The starting design is an antibody Fv, with heavy (HC) and light (LC) variable domains, modelled against elongation factor 1-beta from Methanococcus aeolicus.

Target: MGIVMVKLKVMPVSPEVNKDELSAKIKETVESMDIICRNIEVEPLAFGLYAVFPLIEMEEKEGGTEPVEEALANLDDVESVESVEVSLV

Starting design: VH: QITLKESGPTLVKPTQTLTLTCTFSGFSLSFNRIGISWIRQPPGKALEWLASIWYNGDTDNNPSLKSRLTVTKDTSKNQVVLTMTNMDPVDTATYYCARSYRISPDSTVLTVWGQGTLVTVSS VL: DIQMTQSPSSLSTSVGDRVTITCRASQGISKYLAWYQQKPGKAPKLLIYASSTLLSGVASRFSGSGSGTDFTFTISSLQPEDVATYFCQQSVGDVITFGQGTKLEIK

Predicted starting complex, target first:
Amino acid sequence: MGIVMVKLKVMPVSPEVNKDELSAKIKETVESMDIICRNIEVEPLAFGLYAVFPLIEMEEKEGGTEPVEEALANLDDVESVESVEVSLV
Amino acid sequence: QITLKESGPTLVKPTQTLTLTCTFSGFSLSFNRIGISWIRQPPGKALEWLASIWYNGDTDNNPSLKSRLTVTKDTSKNQVVLTMTNMDPVDTATYYCARSYRISPDSTVLTVWGQGTLVTVSS
Amino acid sequence: DIQMTQSPSSLSTSVGDRVTITCRASQGISKYLAWYQQKPGKAPKLLIYASSTLLSGVASRFSGSGSGTDFTFTISSLQPEDVATYFCQQSVGDVITFGQGTKLEIK
């Protein structure tokens, strides 16, 4: 069973969502699932909107990234979650 | 440790169908970024990708060969099967299977390769 | 299909020399280029992915760079065990294509 680094993209529901508070919620959620959150980057987009990019370390197991994506997508302040890139460890 | 091994006939007559089996261990096709690809290499020549099959059974095929190729999997046996129809002497090559890893939507890499099997197409 | 053109097609140089191989894509592929090493009689081995990321266990004398259409593979100090053919590879649009290869030999 291998280990991979996964870069996720999390979109807030609006620009009004506090980026630091959202980042903290994301870290808590990921770590509650026994997944290591290595860092979180925030990138500005257009019109005041931003995206949050957690970098997580997880095992190559059945279901892949779907459980963590679903957990993050269920946060009140989150519009969408997707996995955008994998780095082989 | 991750291993892949190709098995099947080493000599095929023109017009016959080639069937090769890739048996792998040390990983499963259940992680949504993993697949198995088939690649061939004529003696002394470049690598040519043939087809890939992914965890969910989706396939991608080399457009120039797609009418001749079928790839299937048996997850319970850790096997992937390539079928290539209407073989010709120009299809003589070493055939490899490899673990495919989708790094991003536009990047698939071949992380571990089998040893390869030479298939000669001759009368 | 995106075509990958490698240069040079063959190269003969001395132990300790710096080796540079280039790969050009017919369309932009961002950073998503991989480099493989194939020793005589062996299967290819992945060395570098995403232009510059070394796979674990790959010697630090190997490096890669580039983005868009122009990519470079470098061996900082050639060793005897580096005799091989090197291939670049891309996979945009779920179609995998390889460069034609660069055969590296020692003088």
């Amino acid at each position: 069973m291998g280990i991979v680094m996964v870069k996720l993209k999390v979109m807030p529901v609006s620009p009004e969502v506090n980026k630091d508070e959202l980042s903290a919620k994301i870290k808590e959620t990921v770590e509650s699932m026994d997944i290591i959150c290595r860092n979180i980057e925030v990138e500005p987009l257009a019109f005041g909107l931003y995206a949050v990019f957690p970098l997580i370390e997880m095992e190559e197991k059945e279901g892949g990234t779907e459980p963590v994506e679903e957990a993050l997508a269920n946060l009140d302040d989150v519009e969408s979650v997707e996995s955008v890139e994998v780095s082989l460890v | 440790q991750i291993t892949l091994k190709e098995s099947g006939p080493t000599l095929v007559k023109p017009t016959q169908t080639l069937t090769l089996t890739c048996t792998f261990s040390g990983f499963s096709l259940s992680f949504n970024r993993i697949g198995i690809s088939w690649i061939r290499q004529p003696p002394g020549k470049a690598l040519e990708w043939l087809a890939s099959i992914w965890y969910n059974g989706d396939t991608d095929n080399n457009p120039s060969l797609k009418s001749r190729l079928t790839v299937t999997k048996d997850t319970s046996k850790n096997q992937v099967v390539l079928t290539m129809t209407n073989m010709d002497p120009v299809d003589t090559a070493t055939y490899y299977c490899a673990r495919s890893y989708r790094i991003s939507p536009d990047s698939t890499v071949l992380t571990v390769w089998g040893q390869g099997t030479l298939v000669t197409v001759s009368s | 299909d995106i075509q990958m053109t490698q240069s040079p097609s063959s190269l003969s140089t001395s132990v300790g020399d710096r080796v540079t191989i280039t790969c050009r894509a017919s369309q932009g592929i961002s950073k998503y280029l991989a480099w493989y090493q194939q020793k005589p009689g062996k299967a290819p081995k992945l060395l570098i992915y995403a232009s510059s990321t070394l796979l674990s266990g790959v010697a630090s004398r190997f490096s890669g760079s580039g983005s868009g259409t122009d990519f470079t593979f470098t061996i900082s100090s050639l060793q005897p065990e580096d005799v091989a053919t090197y291939f670049c590879q891309q996979s945009v649009g779920d179609v995998i294509t390889f460069g034609q290869g660069t055969k590296l030999e020692i003088k």

Numbering runs sequentially along each chain. The Fv sits across the target's last strand and a nearby acidic loop. HC Ile103 pairs backbone to backbone with target Val86, the LC meets target Glu85 and Leu88, and HC Phe31, Arg99 and Tyr101 gather around target Glu60. All structures, and all verdicts on whether a mutation strengthens, weakens or preserves binding, are computed rather than measured.

## Variant 1: LC Lys31→His

LC Lys31 in CDR-L1 forms a salt bridge with target Glu85. With His there, the binder may well bind less avidly, though the prediction is tentative. No reliable pose emerges. Histidine is shorter and mostly uncharged, so it plausibly makes a poorer partner for the carboxylate.

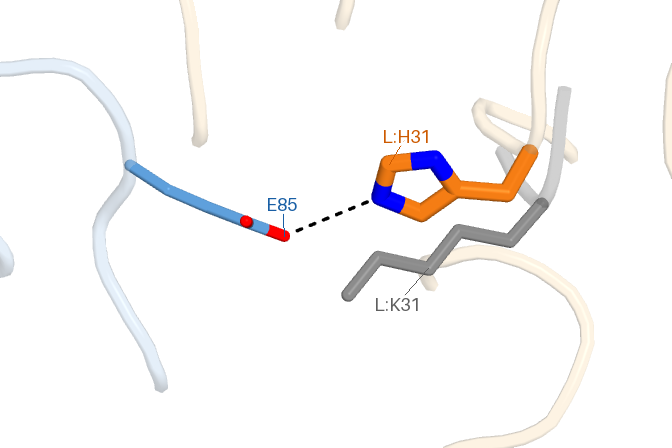
LC Lys31→His beside target Glu85, with the old side chain gray, the new one orange and the target blue. The close-ups each come from a single predicted structure, whose polar contacts are dashed; the discussion ignores those that don't recur across predictions.

## Variant 2: LC Tyr49→Leu

LC Tyr49, a framework residue, lies against target Leu88 and hydrogen bonds to its backbone. Carrying Leu, the binder is predicted to be severely impaired relative to the starting design, and it cannot be placed with confidence. Leucine offers neither ring nor hydroxyl, but its branched shape could be as much to blame as any lost contact.

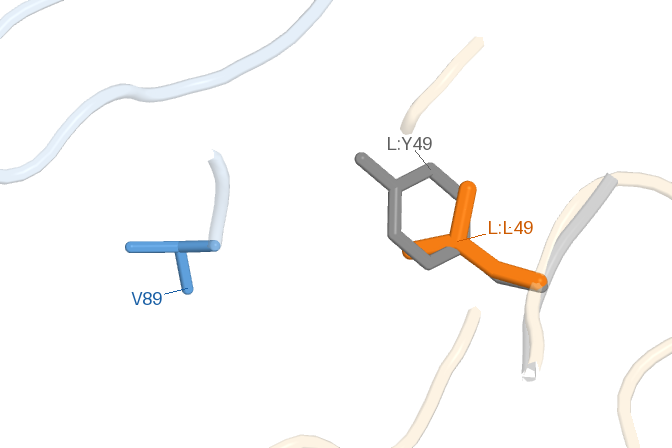
LC Tyr49→Leu near target Val89, with the old binder overlaid on the new pose.

## Variant 3: HC Ile103→Asn, LC Tyr32→Leu

Besides its backbone pairing, HC Ile103 in CDR-H3 rests on target Val86 and Leu88. LC Tyr32 hydrogen bonds to target Glu85. Mutating both likely disfavors complex formation strongly. The pose is uncertain, and either a polar amide on a hydrophobic patch or the missing hydroxyl could be responsible.

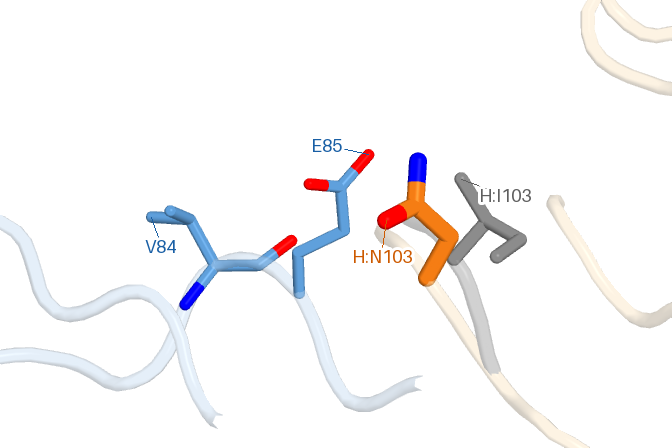
HC Ile103→Asn near target Val84 and Glu85, with the old binder overlaid on the new pose.

## Variant 4: HC Arg33→Phe, Ile34→Leu, Thr111→Val

HC Arg33 in CDR-H1 hydrogen bonds to target Ser83 and leans on Val86. HC Ile34 and Thr111 only graze target Glu60 and Leu88, respectively. With all three mutations introduced, predicted affinity rises, and this becomes the current lead.

HC Phe33 nestles among target Val6, Thr65, Ser83 and Val86, while the other two new residues stay marginal. HC Asn32 gains a hydrogen bond to the target Thr65 backbone, and HC Tyr101 leaves target Val4. A phenyl ring probably suits this largely nonpolar patch better than a charge, although the three mutations share the credit.

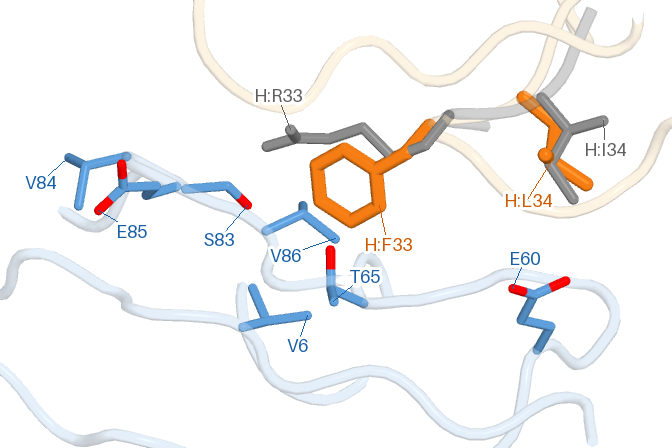
HC Arg33→Phe and Ile34→Leu with target Val6, Glu60, Thr65 and Ser83 through Val86.

## Variant 5: HC Tyr55→Phe, Arg102→Ser

In the current lead, HC Tyr55 of CDR-H2 hydrogen bonds to target Glu66, and HC Arg102 brushes target Val86. This variant's engagement likely remains steady, and it is not kept. HC Phe55 has no lasting contact, Ser102 stays peripheral, and Ile103 slips off target Leu88. Neither the hydroxyl nor this arginine seems essential.

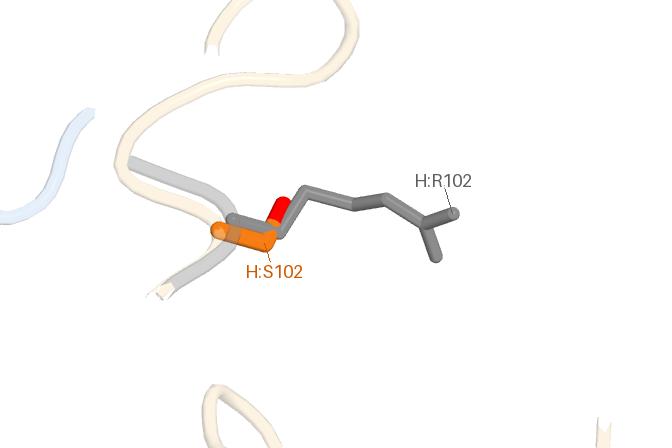
HC Arg102→Ser, with no target residue close enough to draw.

## Variant 6: HC Phe33→Leu, Ile103→Val, Val111→Thr

HC Phe33 covers the patch around target Val6, HC Ile103 holds target Val86 and Leu88, and HC Val111 skims that same leucine. These mutations yield a binder predicted to match the current lead, which stays.

HC Leu33 scarcely reaches its patch, Val103 keeps the isoleucine's contacts, and Thr111 remains marginal. LC Leu55 leaves target Leu88. New packing of HC Asn32 against target Thr65 and Glu66, and of HC Tyr55 against that glutamate, may offset the losses.

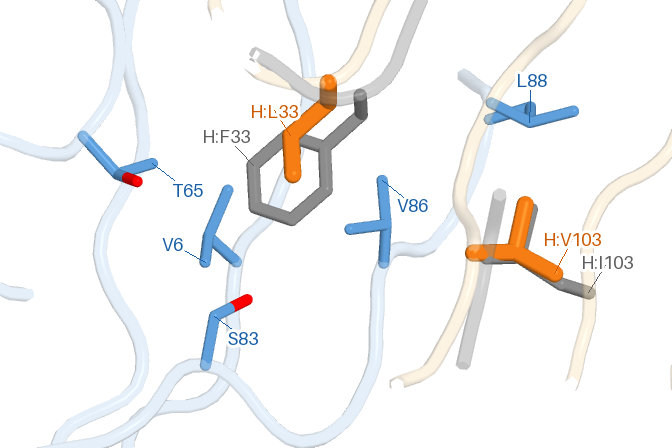
HC Ile103→Val and Phe33→Leu with target Val6, Thr65, Ser83, Val86 and Leu88.

## Variant 7: HC Tyr55→Asn, HC Arg99→His, LC Leu55→Phe

HC Tyr55 bonds to target Glu66, HC Arg99 forms a salt bridge with target Glu60, and LC Leu55 touches target Leu88. With all three replaced, the binder is expected to bind far less avidly. There is no dependable pose to inspect. Losing the charge pair and crowding the target leucine are both plausible causes.

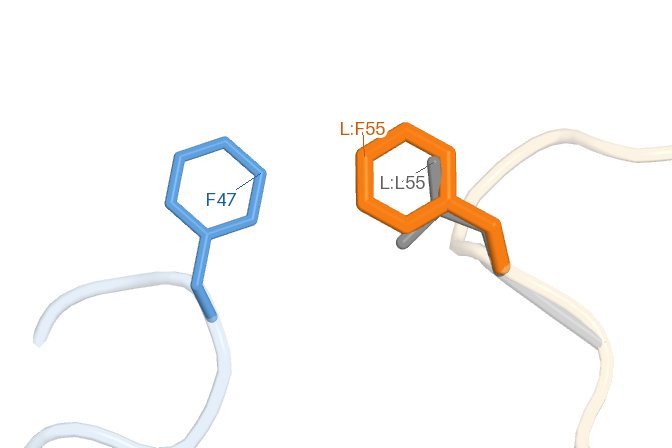
LC Leu55→Phe near target Phe47, with the old binder overlaid on the new pose.

## Variant 8: LC Leu33→Val

LC Leu33 in CDR-L1 makes no consistent target contact. Carrying Val, the binder is improved in predicted binding and becomes the current lead. The valine also stays clear of the target, and HC Ile103 loses its contact with target Leu88, so the contacts do not explain the gain. An effect on how the loop sits is possible.

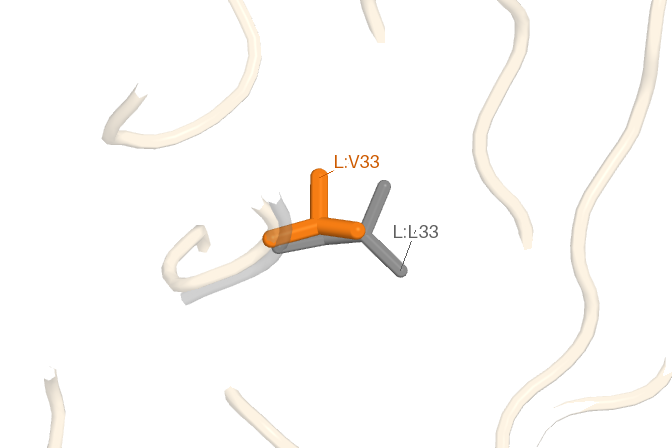
LC Leu33→Val, with no target residue close enough to draw.

## Variant 9: HC Ile103→Val

HC Ile103 now meets target Val86 through both backbone and side chain. Shortening it to Val likely disfavors complex formation. The backbone bond survives, but the packing goes, as does the bond from LC Tyr32 to target Glu85. New contacts by HC Ser30, Tyr55 and Tyr101 apparently cannot compensate. Valine kept its packing in variant 6, so its reach seems to depend on the surrounding sequence.

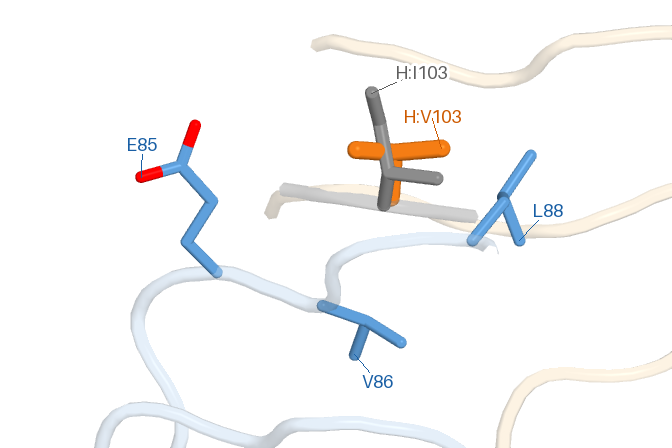
HC Ile103→Val with target Glu85, Val86 and Leu88.

## Variant 10: LC Thr53→Asn, Ser91→Gly

Neither LC Thr53 in CDR-L2 nor Ser91 in CDR-L3 has a stable target contact. With both mutated, computed affinity holds steady, and the current lead stays. The new residues do not engage either. Changes elsewhere may cancel out: HC Val111 and LC Tyr49 gain packing on the target's last strand, while LC Leu55 loses its own and HC Asn32 drops its bond to the target Thr65 backbone.

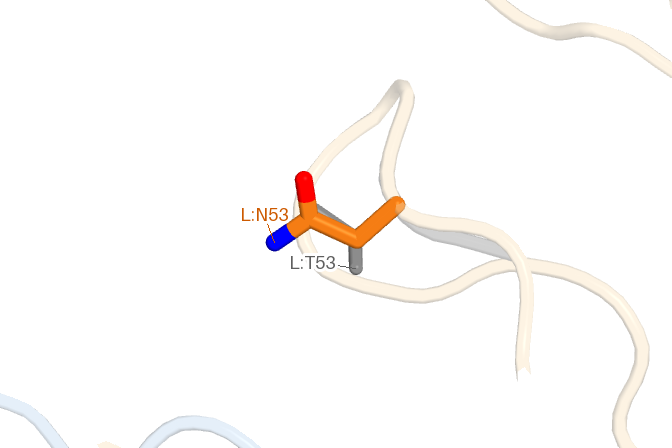
LC Thr53→Asn, with no target residue close enough to draw.

## Variant 11: LC Asp94→Asn

LC Asp94 in CDR-L3 has no regular partner on the target. The Asn variant's engagement likely remains steady, so it is not adopted. LC Asn94 finds no partner either. HC Val111 settles against target Leu88, while HC Asn32 and Tyr55 lose hydrogen bonds to the target Thr65 backbone and Glu66. Removing this charge alone appears to do little.

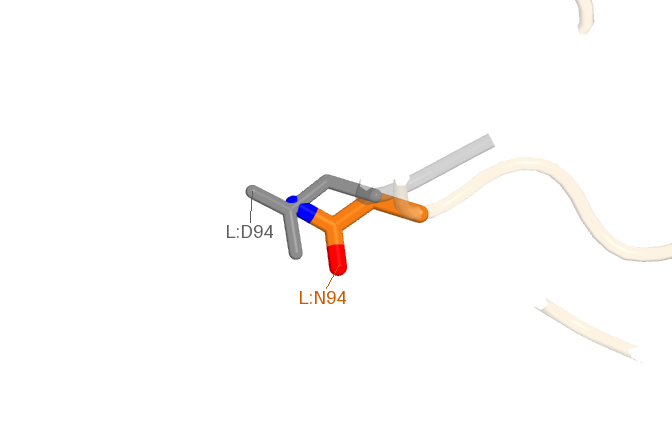
LC Asp94→Asn, with no target residue close enough to draw.

## Variant 12: LC Ser91→Gly, Asp94→Asn

This pairs two CDR-L3 mutations from the previous variants, both at positions without lasting target contact. Together they yield a binder predicted to be tighter, which becomes the current lead.

The new contacts are all on the other chain. HC Ser30 gains a backbone bond with target Gly63, HC Tyr55 presses against target Glu66, and HC Ile103 regains target Leu88. A more flexible, less negative CDR-L3 may let the Fv settle better on this acidic surface. Neither mutation showed a benefit in its earlier setting, so they may depend on each other.

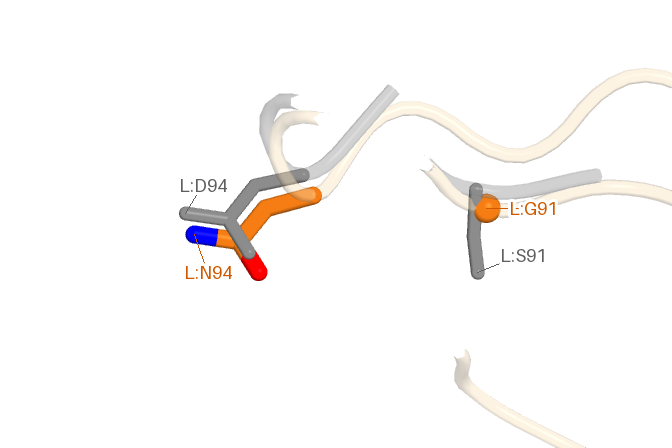
LC Ser91→Gly and Asp94→Asn, with no target residue close enough to draw.

## Variant 13: HC Asn32→Tyr, Tyr55→Asn, Ser104→Ile

HC Asn32 fits against target Gly64 and Glu66 and hydrogen bonds to both backbone and side chain of Thr65. HC Tyr55 holds target Glu66, and HC Ser104 grazes target Val84. With these mutations, the binder may well bind far less avidly. No trustworthy pose results. A ring may be too bulky for the asparagine's niche, but the other mutations could contribute.

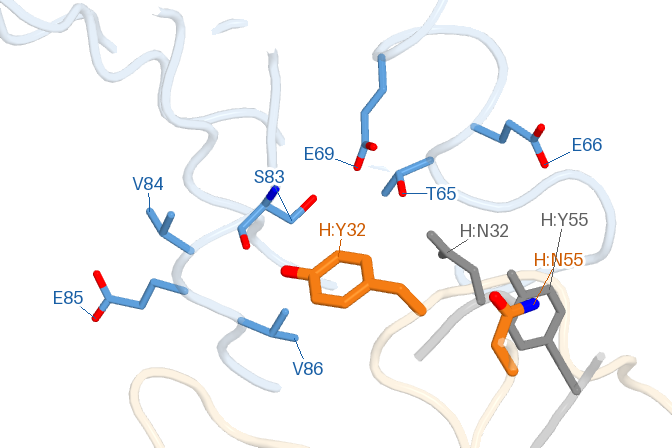
HC Asn32→Tyr and Tyr55→Asn with target Thr65, Glu66, Glu69 and Ser83 through Val86.

## Variant 14: HC Asn32→Ser, Phe33→Leu

HC Asn32 grips target Thr65, and HC Phe33 fills the adjoining patch. Carrying both smaller residues, the binder is predicted to be greatly impaired relative to the current lead.

HC Ser32 only skims target Gly63 through Thr65, and HC Leu33 retains just target Val86. HC Ile103 stops packing against that valine, although HC Tyr101 and Pro105 gain contacts. Leucine was tolerated in variant 6 with the asparagine beside it, so shrinking both may leave nothing to compensate.

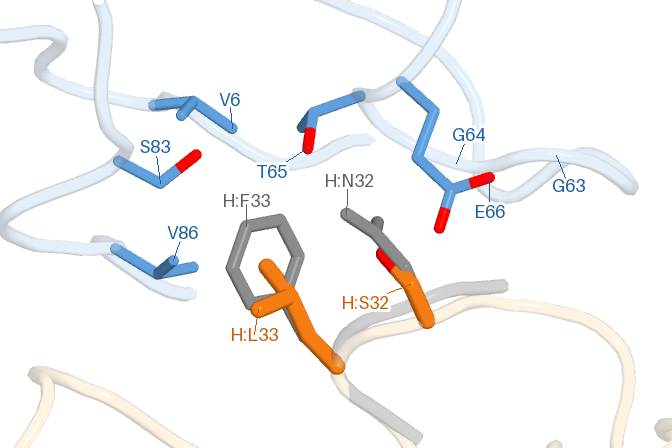
HC Asn32→Ser and Phe33→Leu with target Val6, Gly63 through Glu66, Ser83 and Val86.

## Variant 15: HC Val111→Glu, LC Tyr49→Ser

Both positions face target Leu88, which HC Val111 brushes and LC Tyr49 holds by packing and a hydrogen bond. The pair likely leaves complex formation unaffected and is not carried forward.

LC Ser49 loses contact, but HC Glu111 now lies against the leucine. HC Tyr101 and Pro105 add packing against target valines, while HC Ser30, Asn32 and Tyr55 give up some contacts. Despite variant 2, the tyrosine appears replaceable, perhaps when other residues cover the strand.

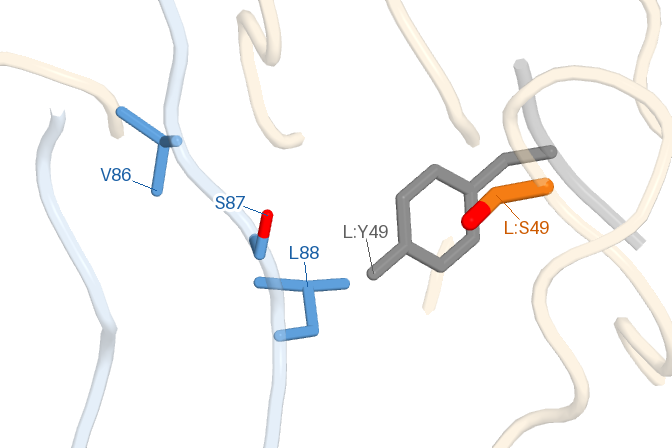
LC Tyr49→Ser with target Val86, Ser87 and Leu88.

## Variant 16: HC Asn32→Gln, Arg99→Asn, Arg102→Met

HC Asn32 sits along target Gly64 through Glu66, HC Arg99 pairs with target Glu60, and HC Arg102 just reaches target Val86. With these mutations introduced, modelled affinity falls sharply.

HC Gln32 keeps the hydrogen bonds to target Thr65 but loses the flanking packing, and HC Tyr55 lets go of target Glu66. HC Asn99 has no stable contact, and Met102 stays marginal. As in variant 7, the lost salt bridge is a suspect, though it is not isolated.

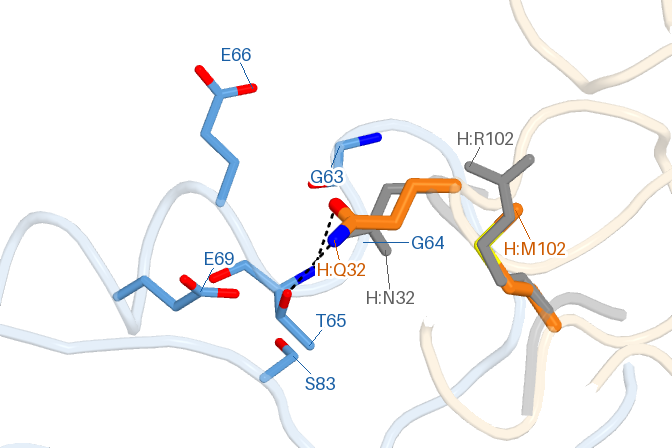
HC Asn32→Gln and Arg102→Met with target Gly63 through Glu66, Glu69 and Ser83.

## Variant 17: HC Asn32→Ser, Ile103→Val

HC Asn32 anchors CDR-H1 at target Thr65, while HC Ile103 covers target Val86 and Leu88. This variant's engagement likely fades markedly. HC Ser32 bonds to the target Gly63 backbone instead, HC Val103 keeps only its backbone pairing, and HC Tyr55 loses packing against target Glu66. Both new side chains seem too short to reproduce the old fit here.

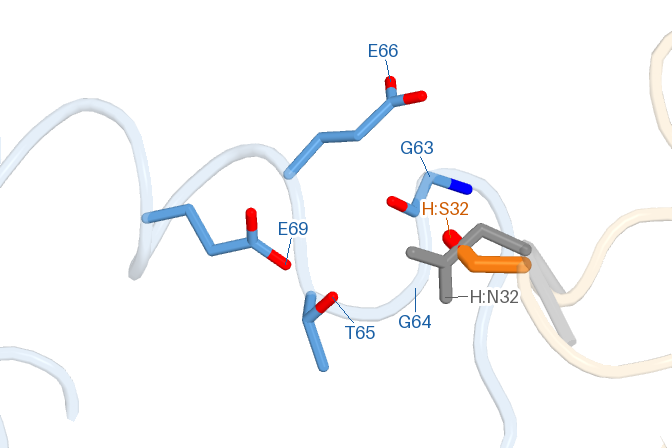
HC Asn32→Ser with target Gly63 through Glu66 and Glu69.

## Variant 18: HC Phe33→Tyr, LC Gly91→Ser

HC Phe33 contacts target Val6, Thr65, Ser83 and Val86, whereas LC Gly91 has no steady partner. These mutations yield a binder predicted to be much looser, with no convincing pose. Burying a hydroxyl among valines could be costly, and restoring the serine also undoes half of variant 12.

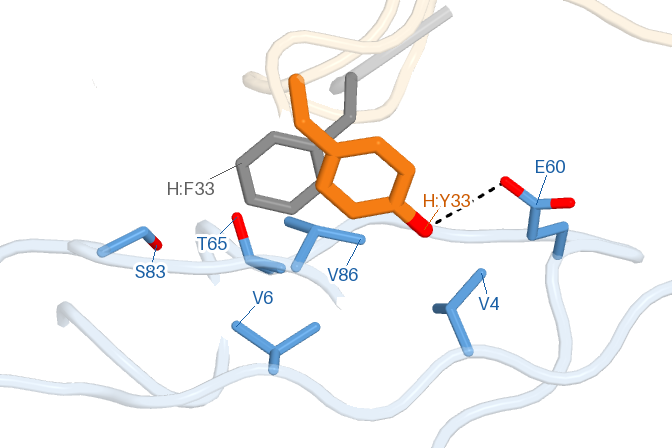
HC Phe33→Tyr with target Val4, Val6, Glu60, Thr65, Ser83 and Val86.

## Variant 19: HC Ile103→Val

In the current lead, HC Ile103 touches target Leu88 as well as Val86. With Val as the sole mutation, the binder is expected to bind less avidly. The backbone bond persists, but the side chain loses both partners, and HC Ser30, Asn32 and Tyr55 shed contacts too. Isoleucine's extra carbon probably supplies useful reach. The drop is smaller than in variant 17, suggesting that HC Asn32→Ser carries its own cost.

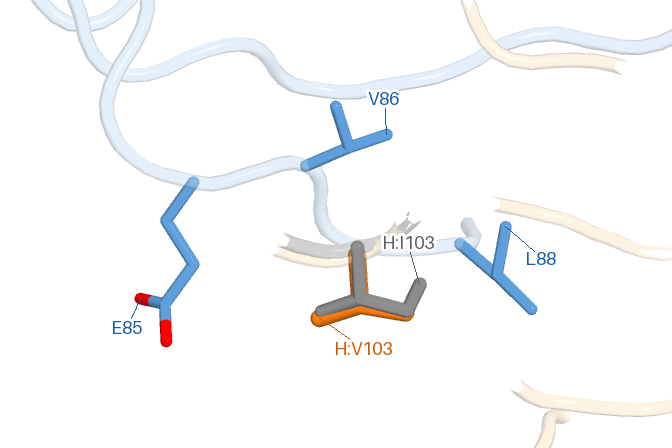
HC Ile103→Val with target Glu85, Val86 and Leu88.

## The final design and what the target wants

The best design is variant 12, which carries HC Arg33→Phe, Ile34→Leu and Thr111→Val with LC Leu33→Val, Ser91→Gly and Asp94→Asn. It is predicted to bind far better than the start, with moderate confidence in the modelled interface.

Final design: VH: QITLKESGPTLVKPTQTLTLTCTFSGFSLSFNFLGISWIRQPPGKALEWLASIWYNGDTDNNPSLKSRLTVTKDTSKNQVVLTMTNMDPVDTATYYCARSYRISPDSTVLVVWGQGTLVTVSS VL: DIQMTQSPSSLSTSVGDRVTITCRASQGISKYVAWYQQKPGKAPKLLIYASSTLLSGVASRFSGSGSGTDFTFTISSLQPEDVATYFCQQGVGNVITFGQGTKLEIK

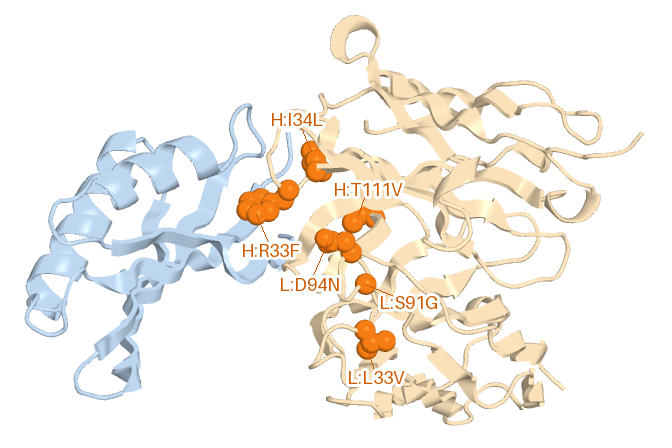
The final complex, with the target pale blue, the binder pale orange and the mutated side chains as orange spheres.

The predictions favor a binder that holds both the target's last strand and its stretch from Glu60 to Glu66. On the strand, they prefer nonpolar side chains with enough reach: Phe at HC 33 between target Val6 and Val86, and Ile at HC 103 adding packing to a backbone pairing. Target Leu88 seems to want cover, though that need not come from LC Tyr49. At target Thr65, they favor the compact amide of HC Asn32. They also lean toward keeping positive partners for the acids, HC Arg99 for target Glu60 and, tentatively, LC Lys31 for target Glu85. Away from direct contact, they favor LC Val33 and the pairing of LC Gly91 with Asn94.

The changes to avoid are resizing HC 32, shortening HC 103, putting polar groups at HC 33 or 103, removing the salt bridges, and placing Leu at LC 49. Several of these warnings rest on combined mutations, so they are less certain than those drawn from single changes.